Designing a nanobody against a bacterial DUF3764 domain-containing protein

Target, a DUF3764 domain-containing protein (possibly one domain of it): MKIIINVRITQGYEKWVELFHSADAVREEYGVTVLAYGHDKDDESNVYQVIEIESMERMQEAMSNPELQKMRTDAGVDLDSQKITFLVE

Starting nanobody, numbered sequentially along the chain: QWQLVESGGGLVQAGGSLRLSCTASGFPVSGNNMGWYRQTAGNEREWVALIQKDGKTNYADSVKGRFTISRDNAKNTVYLQMNSLKPEDTAVYYCTALRVDKKEYEFNFYWGQGTPVTVSS

In silico complex, binder last:
């Protein structure tokens, strides 16, 4: 299934991109495929990802993974800002 | 109606100890991955500790060896034992759980209201 994740970041977009890619191998382990990512053209702190996940259960495992939690902390992700949209094709 | 209520925060001198509690209602802590985050003024929440459904635990480097996460399934409560506290540990501590509900298309972190901890030098 495909989902959109929107979050705000506080440490800059370039740092977020670097840390985001540092987790590519961990995402692959959880069956998470990154289809697209970027920031709002008018707000570099407003980041979007489009991802494909194998299941909600696998995504729950990924979101609880300590390496991915640390990555979000280091990138300055505001967890209270997180919005998730489920897509239907 | 998943709810998390933290308690046990307070003022303690450096080198001291505190035990934080997080009581859950609406779901069993044993069936979910549970965690602790903390937040200082002007900063985002940072991860502190995780206890997985299978009981495996993980810690942020800054607290490893000093903090221990545990749970009591009978009391539906998760604990954070904080030893050898430093002024840098001063923060509001939040308990969290990740809810996934396939029927409702829900995938959300649940947070308590937080319990403040102050470590004085």
């Amino acid at each position: 299934m495909k989902i959109i994740i929107n979050v705000r970041i506080t440490q800059g977009y370039e740092k977020w991109v670097e840390l985001f890619h540092s987790a590519d191998a961990v995402r692959e382990e959880y069956g998470v495929t990154v289809l697209a990512y970027g920031h709002d053209k008018d707000d570099e702190s407003n980041v979007y990802q489009v991802i494909e996940i194998e299941s909600m259960e696998r995504m729950q495992e990924a979101m609880s993974n300590p390496e991915l939690q640390k990555m979000r902390t280091d990138a300055g992700v505001d967890l209270d800002s997180q919005k998730i949209t489920f897509l239907v094709e | 109606q998943w709810q998390l209520v933290e308690s046990g925060g307070g003022l303690v001198q450096a080198g001291g100890s505190l035990r934080l509690s997080c009581t859950a209602s609406g779901f069993p802590v044993s069936g979910n991955n549970m965690g602790w985050y903390r937040q200082t003024a002007g900063n985002e929440r940072e991860w502190v500790a995780l206890i997985q459904k299978d009981g495996k635990t993980n810690y942020a480097d800054s607290v490893k060896g000093r903090f221990t996460i545990s749970r009591d399934n009978a009391k539906n409560t998760v604990y954070l034992q904080m030893n050898s506290l430093k002024p840098e540990d001063t923060a509001v501590y939040y308990c969290t759980a990740l809810r996934v509900d396939k029927k409702e298309y829900e995938f959300n972190f649940y947070w308590g209201q937080g319990t403040p901890v102050t470590v004085s030098s």

Every structure and binding outcome here is computed, and none is measured.

Step 1. The nanobody takes two swaps, glycine 31 to alanine in CDR1 and tyrosine 105 to proline in CDR3. The starting design has no reliable placement on the target, so neither old residue has contacts to describe. Predicted affinity decreases, and the starting design remains the parent, meaning the best design so far and the basis for the next step. The variant cannot be placed reliably either, which leaves the drop unexplained.

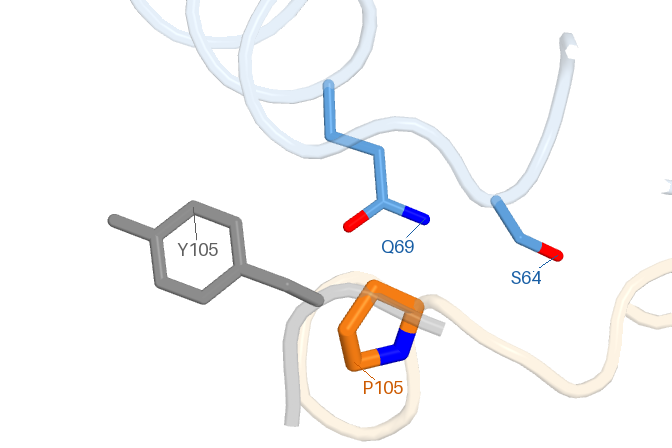
Tyrosine 105 to proline in superimposed binders, with the old side chain in gray, the new one in orange, and target Ser64 and Gln69 in blue. These views use one predicted model apiece and draw its polar contacts as dashes; some don't hold up in repeat predictions, and the text doesn't count them.

Step 2. The swap is phenylalanine 107 to leucine in CDR3, again with no dependable contacts for the old residue. It is expected to enhance affinity greatly, and the variant becomes the parent. The nanobody now settles into a defined pose, with Leu107 against target Met59, Gln60 and Met63 on a helix and Phe86 on a strand. This patch is mostly hydrophobic, and a smaller, more flexible side chain plausibly fits where the rigid ring does not.

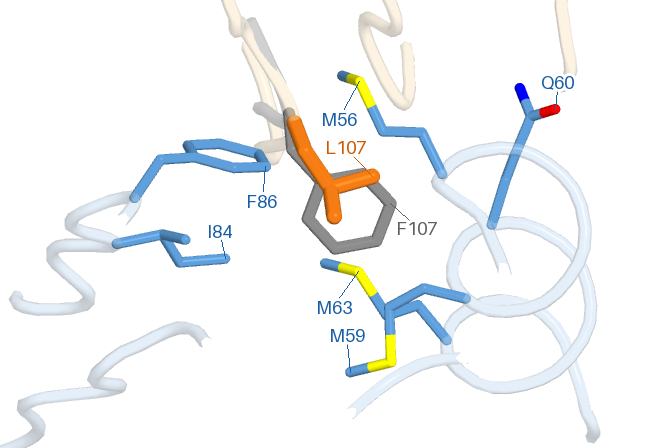
Phenylalanine 107 to leucine, with target Met56, Met59, Gln60, Met63, Ile84 and Phe86.

Step 3. In CDR1, the swap is asparagine 33 to tyrosine. The parent's Asn33 hydrogen bonds to target Ser64. The change is predicted to be tolerated, with no real gain, so asparagine stays. Tyr33 rests against target Gln60 and Ser64 without that hydrogen bond, and the added packing may roughly pay for the lost polar contact.

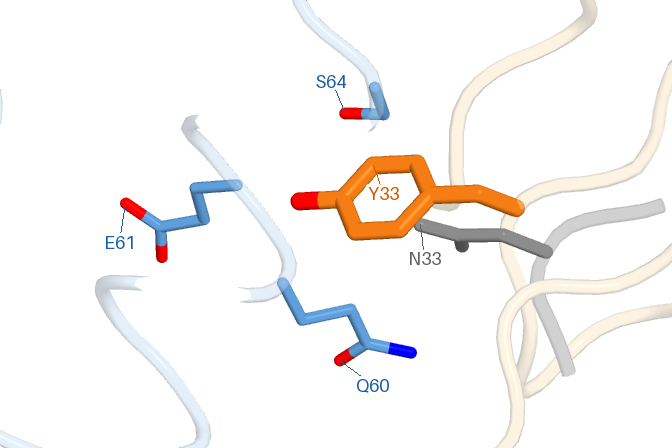
Asparagine 33 to tyrosine, with target Gln60, Glu61 and Ser64.

Step 4. Two CDR3 swaps come together, leucine 98 to aspartate and valine 100 to threonine. Leu98 lies against target Gln60 and Met63, and Val100 against target Met56 and Gln60. The variant is a far poorer predicted binder and is dropped. It has no trustworthy pose. Putting a charge and a hydroxyl against a methionine-rich surface probably costs too much in lost hydration, though the blame cannot be divided between the swaps.

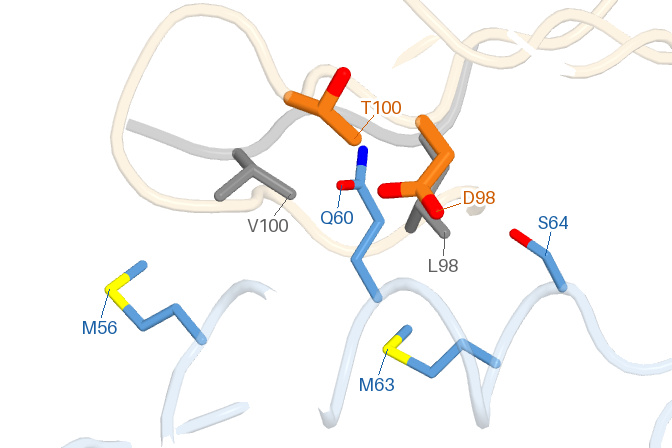
Leucine 98 to aspartate and valine 100 to threonine, overlaid on the parent's pose with target Met56, Gln60, Met63 and Ser64.

Step 5. This step pairs lysine 102 to arginine with tyrosine 105 to leucine, both in CDR3. Lys102 touches target Met56 and forms a salt bridge with target Glu57, while Tyr105 leans on target Phe86. The pair is expected to reduce affinity, so the parent stands. Arg102 and Leu105 keep the same partners, salt bridge included, and the contacts therefore do not explain the decline.

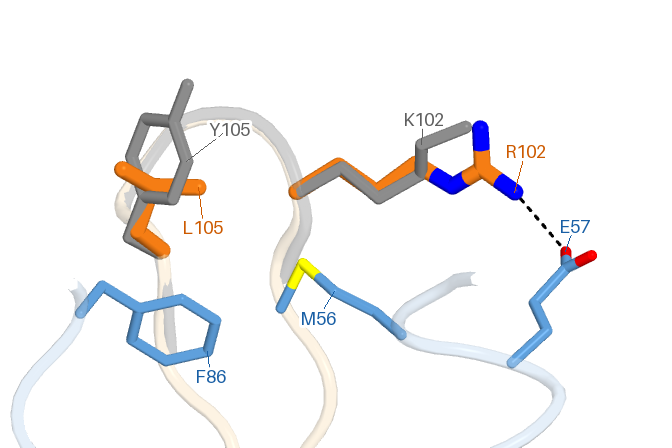
Lysine 102 to arginine and tyrosine 105 to leucine, with target Met56, Glu57 and Phe86.

Step 6. Lysine 102 to arginine now comes with tyrosine 105 to proline. In the parent, these positions meet target Met56 and Glu57, and target Phe86, respectively. Predicted affinity decreases sharply, and neither swap is kept. The pose shifts, leaving Arg102 without a consistent partner and Pro105 just grazing target Gln69. In the nanobody's framework, Tyr37 loses target Leu79, and Glu44 loses target Thr10 and Gly76. Only proline separates this variant from the previous one, so its constrained backbone may be reshaping CDR3.

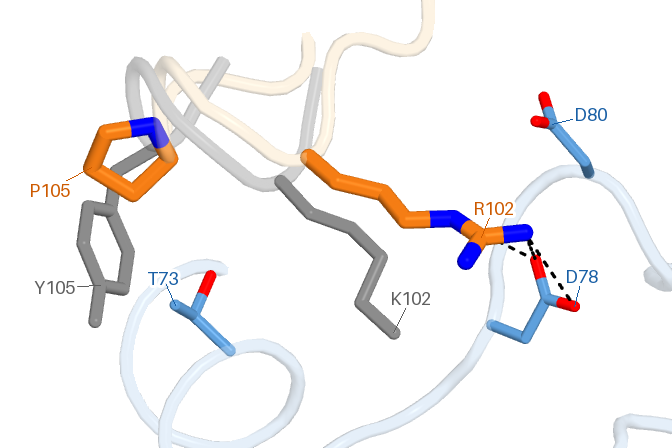
Lysine 102 to arginine and tyrosine 105 to proline in superimposed binders, with target Thr73, Asp78 and Asp80.

Step 7. The swaps are valine 100 to histidine and tyrosine 105 to tryptophan. Val100 sits against target Met56 and Gln60, and Tyr105 against target Phe86. Together they are predicted to diminish binding severely, and both are discarded. No reliable pose remains. Each new side chain is larger than the one it replaces, so crowding is a reasonable guess, but either could be responsible.

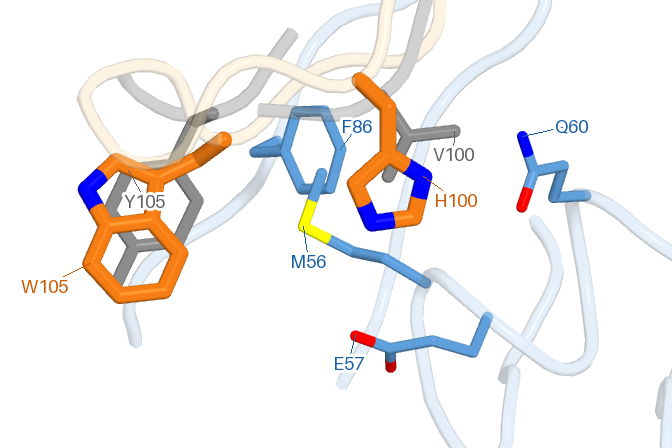
Valine 100 to histidine and tyrosine 105 to tryptophan, overlaid on the parent's pose with target Met56, Glu57, Gln60 and Phe86.

Step 8. Leucine 107 to glutamine alters the residue that nestles among target Met59, Gln60, Met63 and Phe86. Predicted affinity is essentially unchanged, and the parent keeps leucine. The variant docks differently, however, with Gln107 making a backbone hydrogen bond to target Gln69 and touching target Leu79. The tie seems to reflect an alternative arrangement, so it does not show that glutamine suits the original hydrophobic patch.

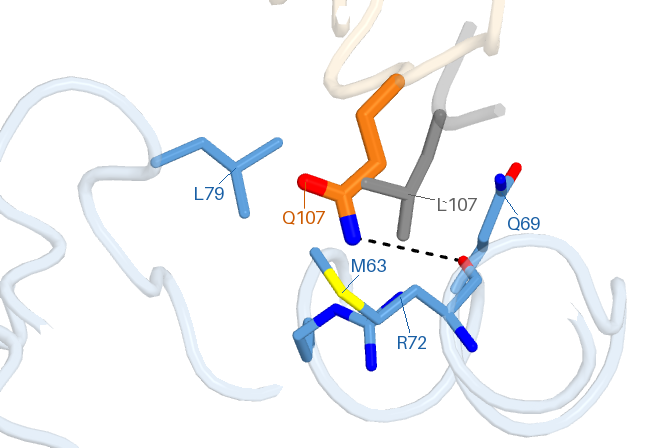
Leucine 107 to glutamine in superimposed binders, with target Met63, Gln69, Arg72 and Leu79.

Step 9. Leucine 98 to threonine is combined with tyrosine 105 to proline. Leu98 contacts target Gln60 and Met63, and Tyr105 contacts target Phe86. The combination is predicted to be highly damaging and is set aside. The nanobody no longer finds a well-defined position. A smaller, more polar residue at 98 and a restricted backbone at 105 could both contribute.

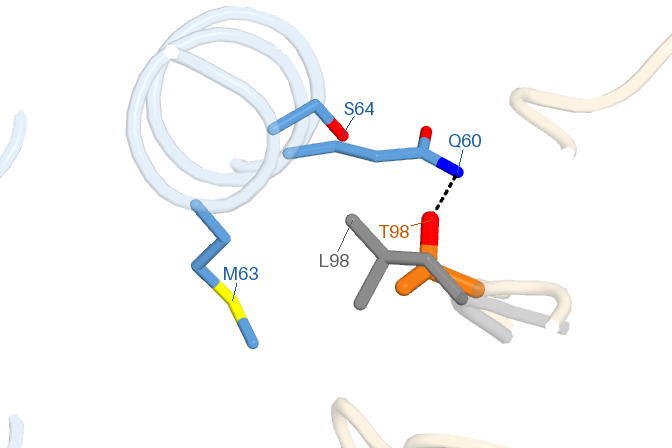
Leucine 98 to threonine, with target Gln60, Met63 and Ser64.

Step 10. The swaps are asparagine 58 to histidine in CDR2 and leucine 98 to isoleucine in CDR3. Asn58 rests on target Pro66, and Leu98 on target Gln60 and Met63. Predicted affinity increases substantially, and this becomes the parent. His58 still meets target Pro66, while Ile98 keeps leucine's partners and adds a backbone hydrogen bond to target Gln60. Elsewhere, target Glu61 gains a hydrogen bond from binder Asn33 and a salt bridge from binder Lys53. Target Gln69 gains packing from binder Tyr37 but loses its hydrogen bond with binder Trp47. The nanobody appears to seat better along the helices, though neither swap can be credited alone.

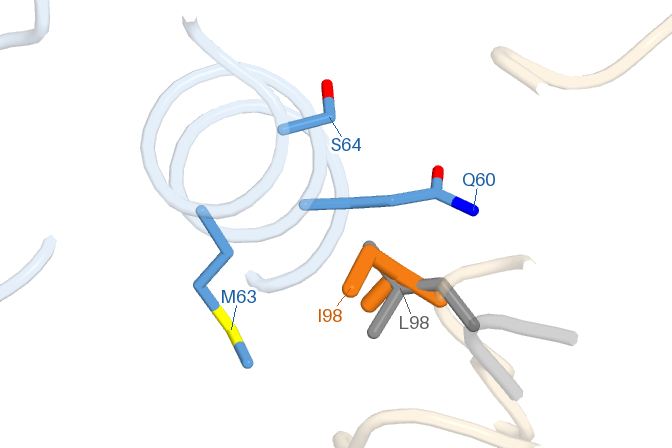
Leucine 98 to isoleucine, with target Gln60, Met63 and Ser64.

Step 11. Asparagine 33 to threonine comes with histidine 58 to methionine. Asn33 now hydrogen bonds to target Glu61 and Ser64, and His58 lies on target Pro66. The result is a much poorer predicted binder, so the parent is retained. There is no dependable pose to inspect. Threonine may be unable to reach asparagine's partners, but an effect of Met58 cannot be excluded.

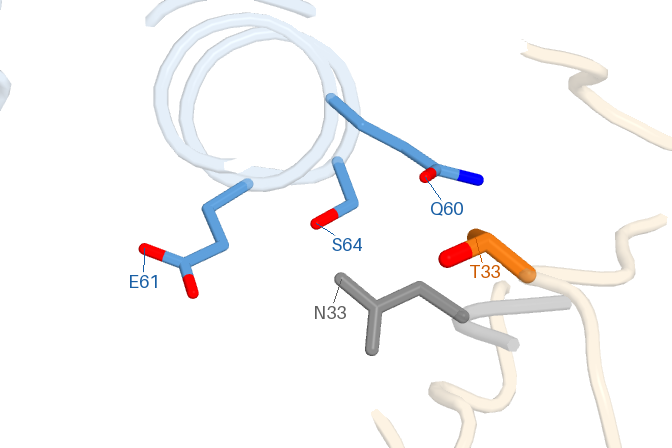
Asparagine 33 to threonine, with target Gln60, Glu61 and Ser64.

Step 12. This step changes isoleucine 98 to valine and phenylalanine 109 to tyrosine, both in CDR3. Ile98 engages target Gln60 and Met63, and Phe109 lies against target Met63 and Leu79. The pair is predicted to be tolerated but brings no advantage, and it is not carried forward. Val98 preserves isoleucine's contacts. Tyr109 keeps the ring's packing and adds hydrogen bonds to target Arg72 and the backbone of target Met63. Those bonds may only repay the cost of taking a hydroxyl out of water, or they may offset a small loss from valine.

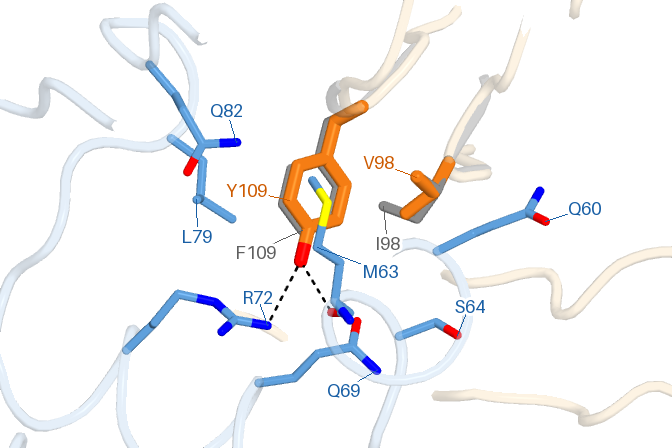
Isoleucine 98 to valine and phenylalanine 109 to tyrosine, with target residues including Gln60, Met63, Arg72 and Leu79.

Step 13. Tyrosine 105 to proline is made alone, replacing the ring that meets target Phe86. It is expected to reduce affinity greatly, and tyrosine stays. Pro105 touches target Met56 instead. Binder Lys102 loses its contact with that methionine, and binder Asn108 loses its hydrogen bonds to target Gln82. New packing of Ile98 with target Ser64 and of Leu107 with target Ile84 does not compensate. Losses on both sides of the proline suggest that it distorts the loop as well as removing the aromatic contact.

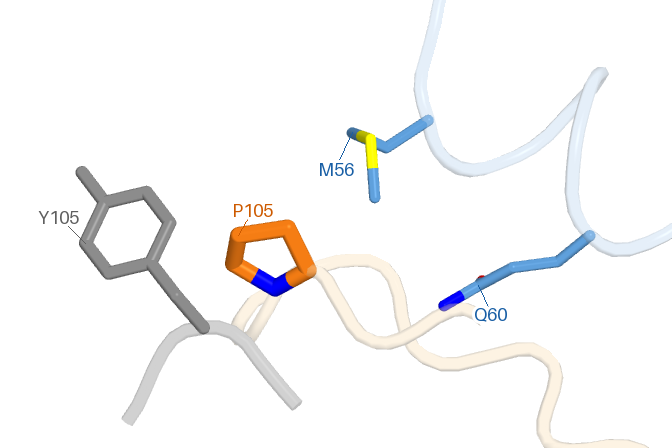
Tyrosine 105 to proline in superimposed binders, with target Met56 and Gln60.

Step 14. The swap is tyrosine 105 to histidine, at the same contact with target Phe86. Predicted affinity holds about level, and the parent is unchanged. His105 also lies against target Phe86, which suggests that a flat ring of modest size is enough here and that tyrosine's hydroxyl is dispensable.

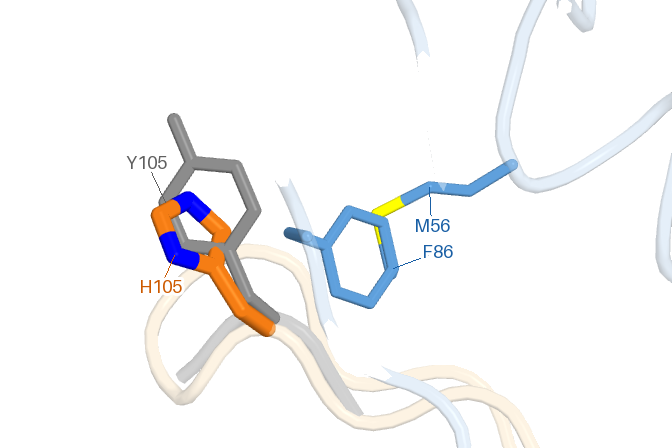
Tyrosine 105 to histidine, with target Met56 and Phe86.

Step 15. Asparagine 33 to leucine changes the residue that hydrogen bonds to target Glu61 and Ser64. This single swap is predicted to be very damaging and is not kept. The variant has no convincing pose. Leucine is close to asparagine in size, but its side chain cannot hydrogen bond, so it probably leaves these polar partners unsatisfied. Tyrosine is tolerated here in step 3, but that earlier parent has no bond from Asn33 to target Glu61 to lose.

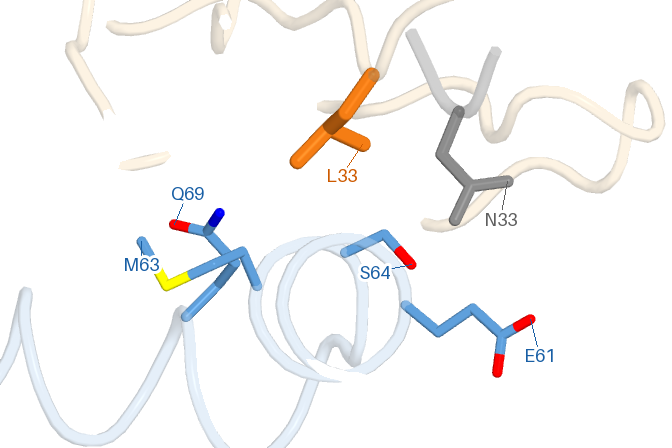
Asparagine 33 to leucine, with target Glu61, Met63, Ser64 and Gln69.

Step 16. Histidine 58 to lysine is paired with lysine 102 to arginine. His58 touches target Pro66, while Lys102 lies along target Met56 and makes the salt bridge with target Glu57. Predicted affinity decreases steeply, so both swaps are dropped. Lys58 still reaches target Pro66, but Arg102 retains only target Met56. Binder Asn33 also loses its bond to target Glu61, binder Arg45 its salt bridge with target Asp80, and binder Trp47 its contact with target Lys70. New contacts with target Gln60 and Ser64 apparently cannot replace these interactions with charged residues. Neither swap is isolated.

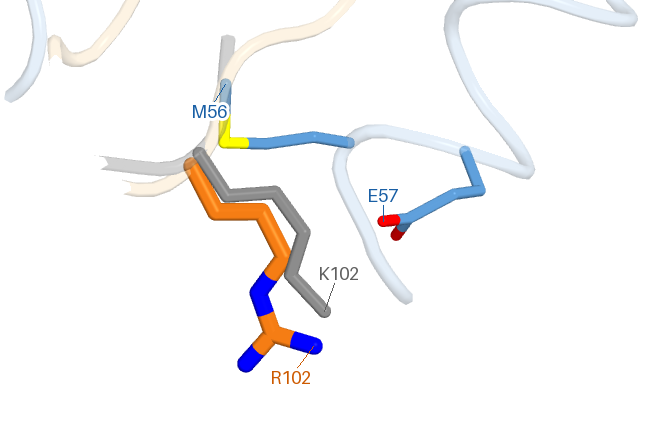
Lysine 102 to arginine, with target Met56 and Glu57.

Step 17. The swaps are isoleucine 98 to threonine and asparagine 108 to histidine, both in CDR3. Ile98 sits on target Gln60 and Met63, and Asn108 hydrogen bonds to the backbone and side chain of target Gln82. They are predicted to diminish binding greatly, and the parent stands. The variant cannot be placed with confidence. Added polarity beside target Met63, a ring that cannot mimic asparagine's amide, or both may be the cause.

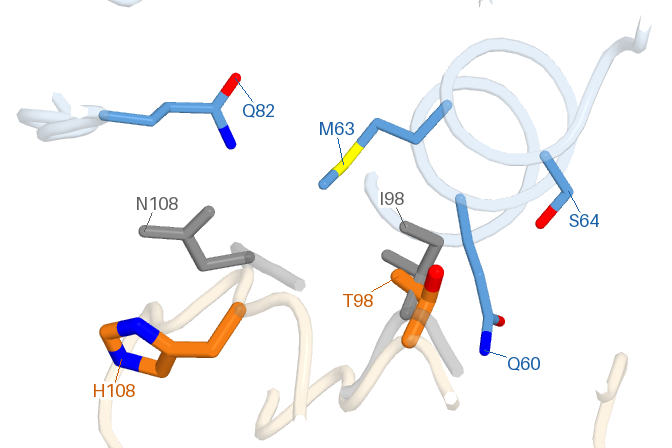
Isoleucine 98 to threonine and asparagine 108 to histidine, with target Gln60, Met63, Ser64 and Gln82.

Step 18. Isoleucine 98 to threonine comes with phenylalanine 109 to glutamine. Both old residues touch target Met63, with Ile98 also on target Gln60 and Phe109 on target Leu79. The variant is a far poorer predicted binder and is discarded. Thr98 keeps isoleucine's contacts, whereas Gln109 finds no stable partner. Binder Asn108 lets go of target Gln82 and binder Trp47 of target Lys70, although binder Leu50 and Leu107 pick up target Ser64 and Ile84, respectively. The contacts point toward the missing ring, but threonine may share the blame.

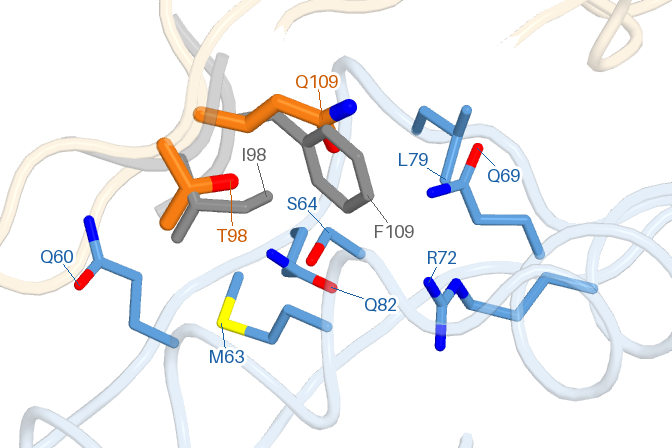
Isoleucine 98 to threonine and phenylalanine 109 to glutamine, with target residues including Gln60, Met63, Leu79 and Gln82.

The best design overall comes from step 10 and carries phenylalanine 107 to leucine, asparagine 58 to histidine and leucine 98 to isoleucine. It is a far better predicted binder than the starting nanobody, and its interface is modelled with confidence.

Final sequence: QWQLVESGGGLVQAGGSLRLSCTASGFPVSGNNMGWYRQTAGNEREWVALIQKDGKTHYADSVKGRFTISRDNAKNTVYLQMNSLKPEDTAVYYCTAIRVDKKEYELNFYWGQGTPVTVSS

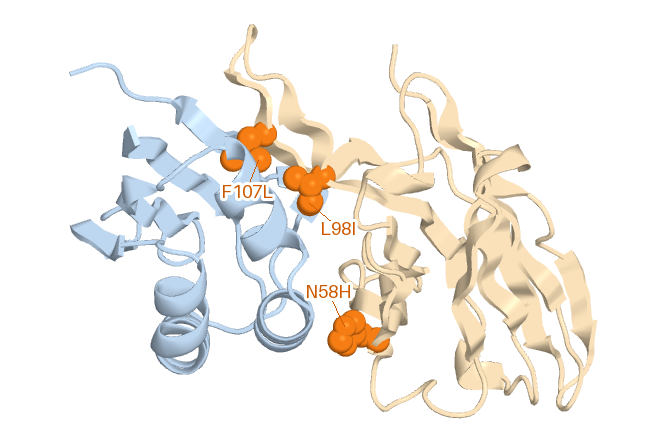
The whole final complex, with the target in pale blue, the binder in pale orange and the side chains that differ from the start as orange spheres.

Against this target, the predictions favor a CDR3 that covers target Met56, Met59, Met63, Leu79 and Phe86 with hydrophobic side chains of the appropriate size. Leucine in place of phenylalanine at binder position 107 is the clearest gain. Position 98 suits a branched aliphatic residue, with isoleucine in the best design and valine tolerated alongside Tyr109. Val100 completes this surface. Aromatic rings are favored at 105, as tyrosine or histidine, and at 109, as phenylalanine or tyrosine.

Around that core, the predictions favor matched polar partners: binder Asn33 with target Glu61 and Ser64, binder Asn108 with target Gln82, and binder Lys53, Lys102 and Arg45 with target Glu61, Glu57 and Asp80, respectively. Binder His58 and Leu50 cover target Pro66. The nanobody's framework adds Tyr37, Glu44, Trp47 and Trp111 along the target's stretch from Pro66 to Leu79, though no swap tests them.

The clearest things to avoid in the binder are proline at 105 and leucine at 33, each predicted to be very damaging alone. Aspartate or threonine at 98, threonine or histidine at 100, arginine at 102, histidine at 108 and glutamine at 109 appear only in poorer predicted binders. Each comes with a second swap, however, so the case against them is less certain.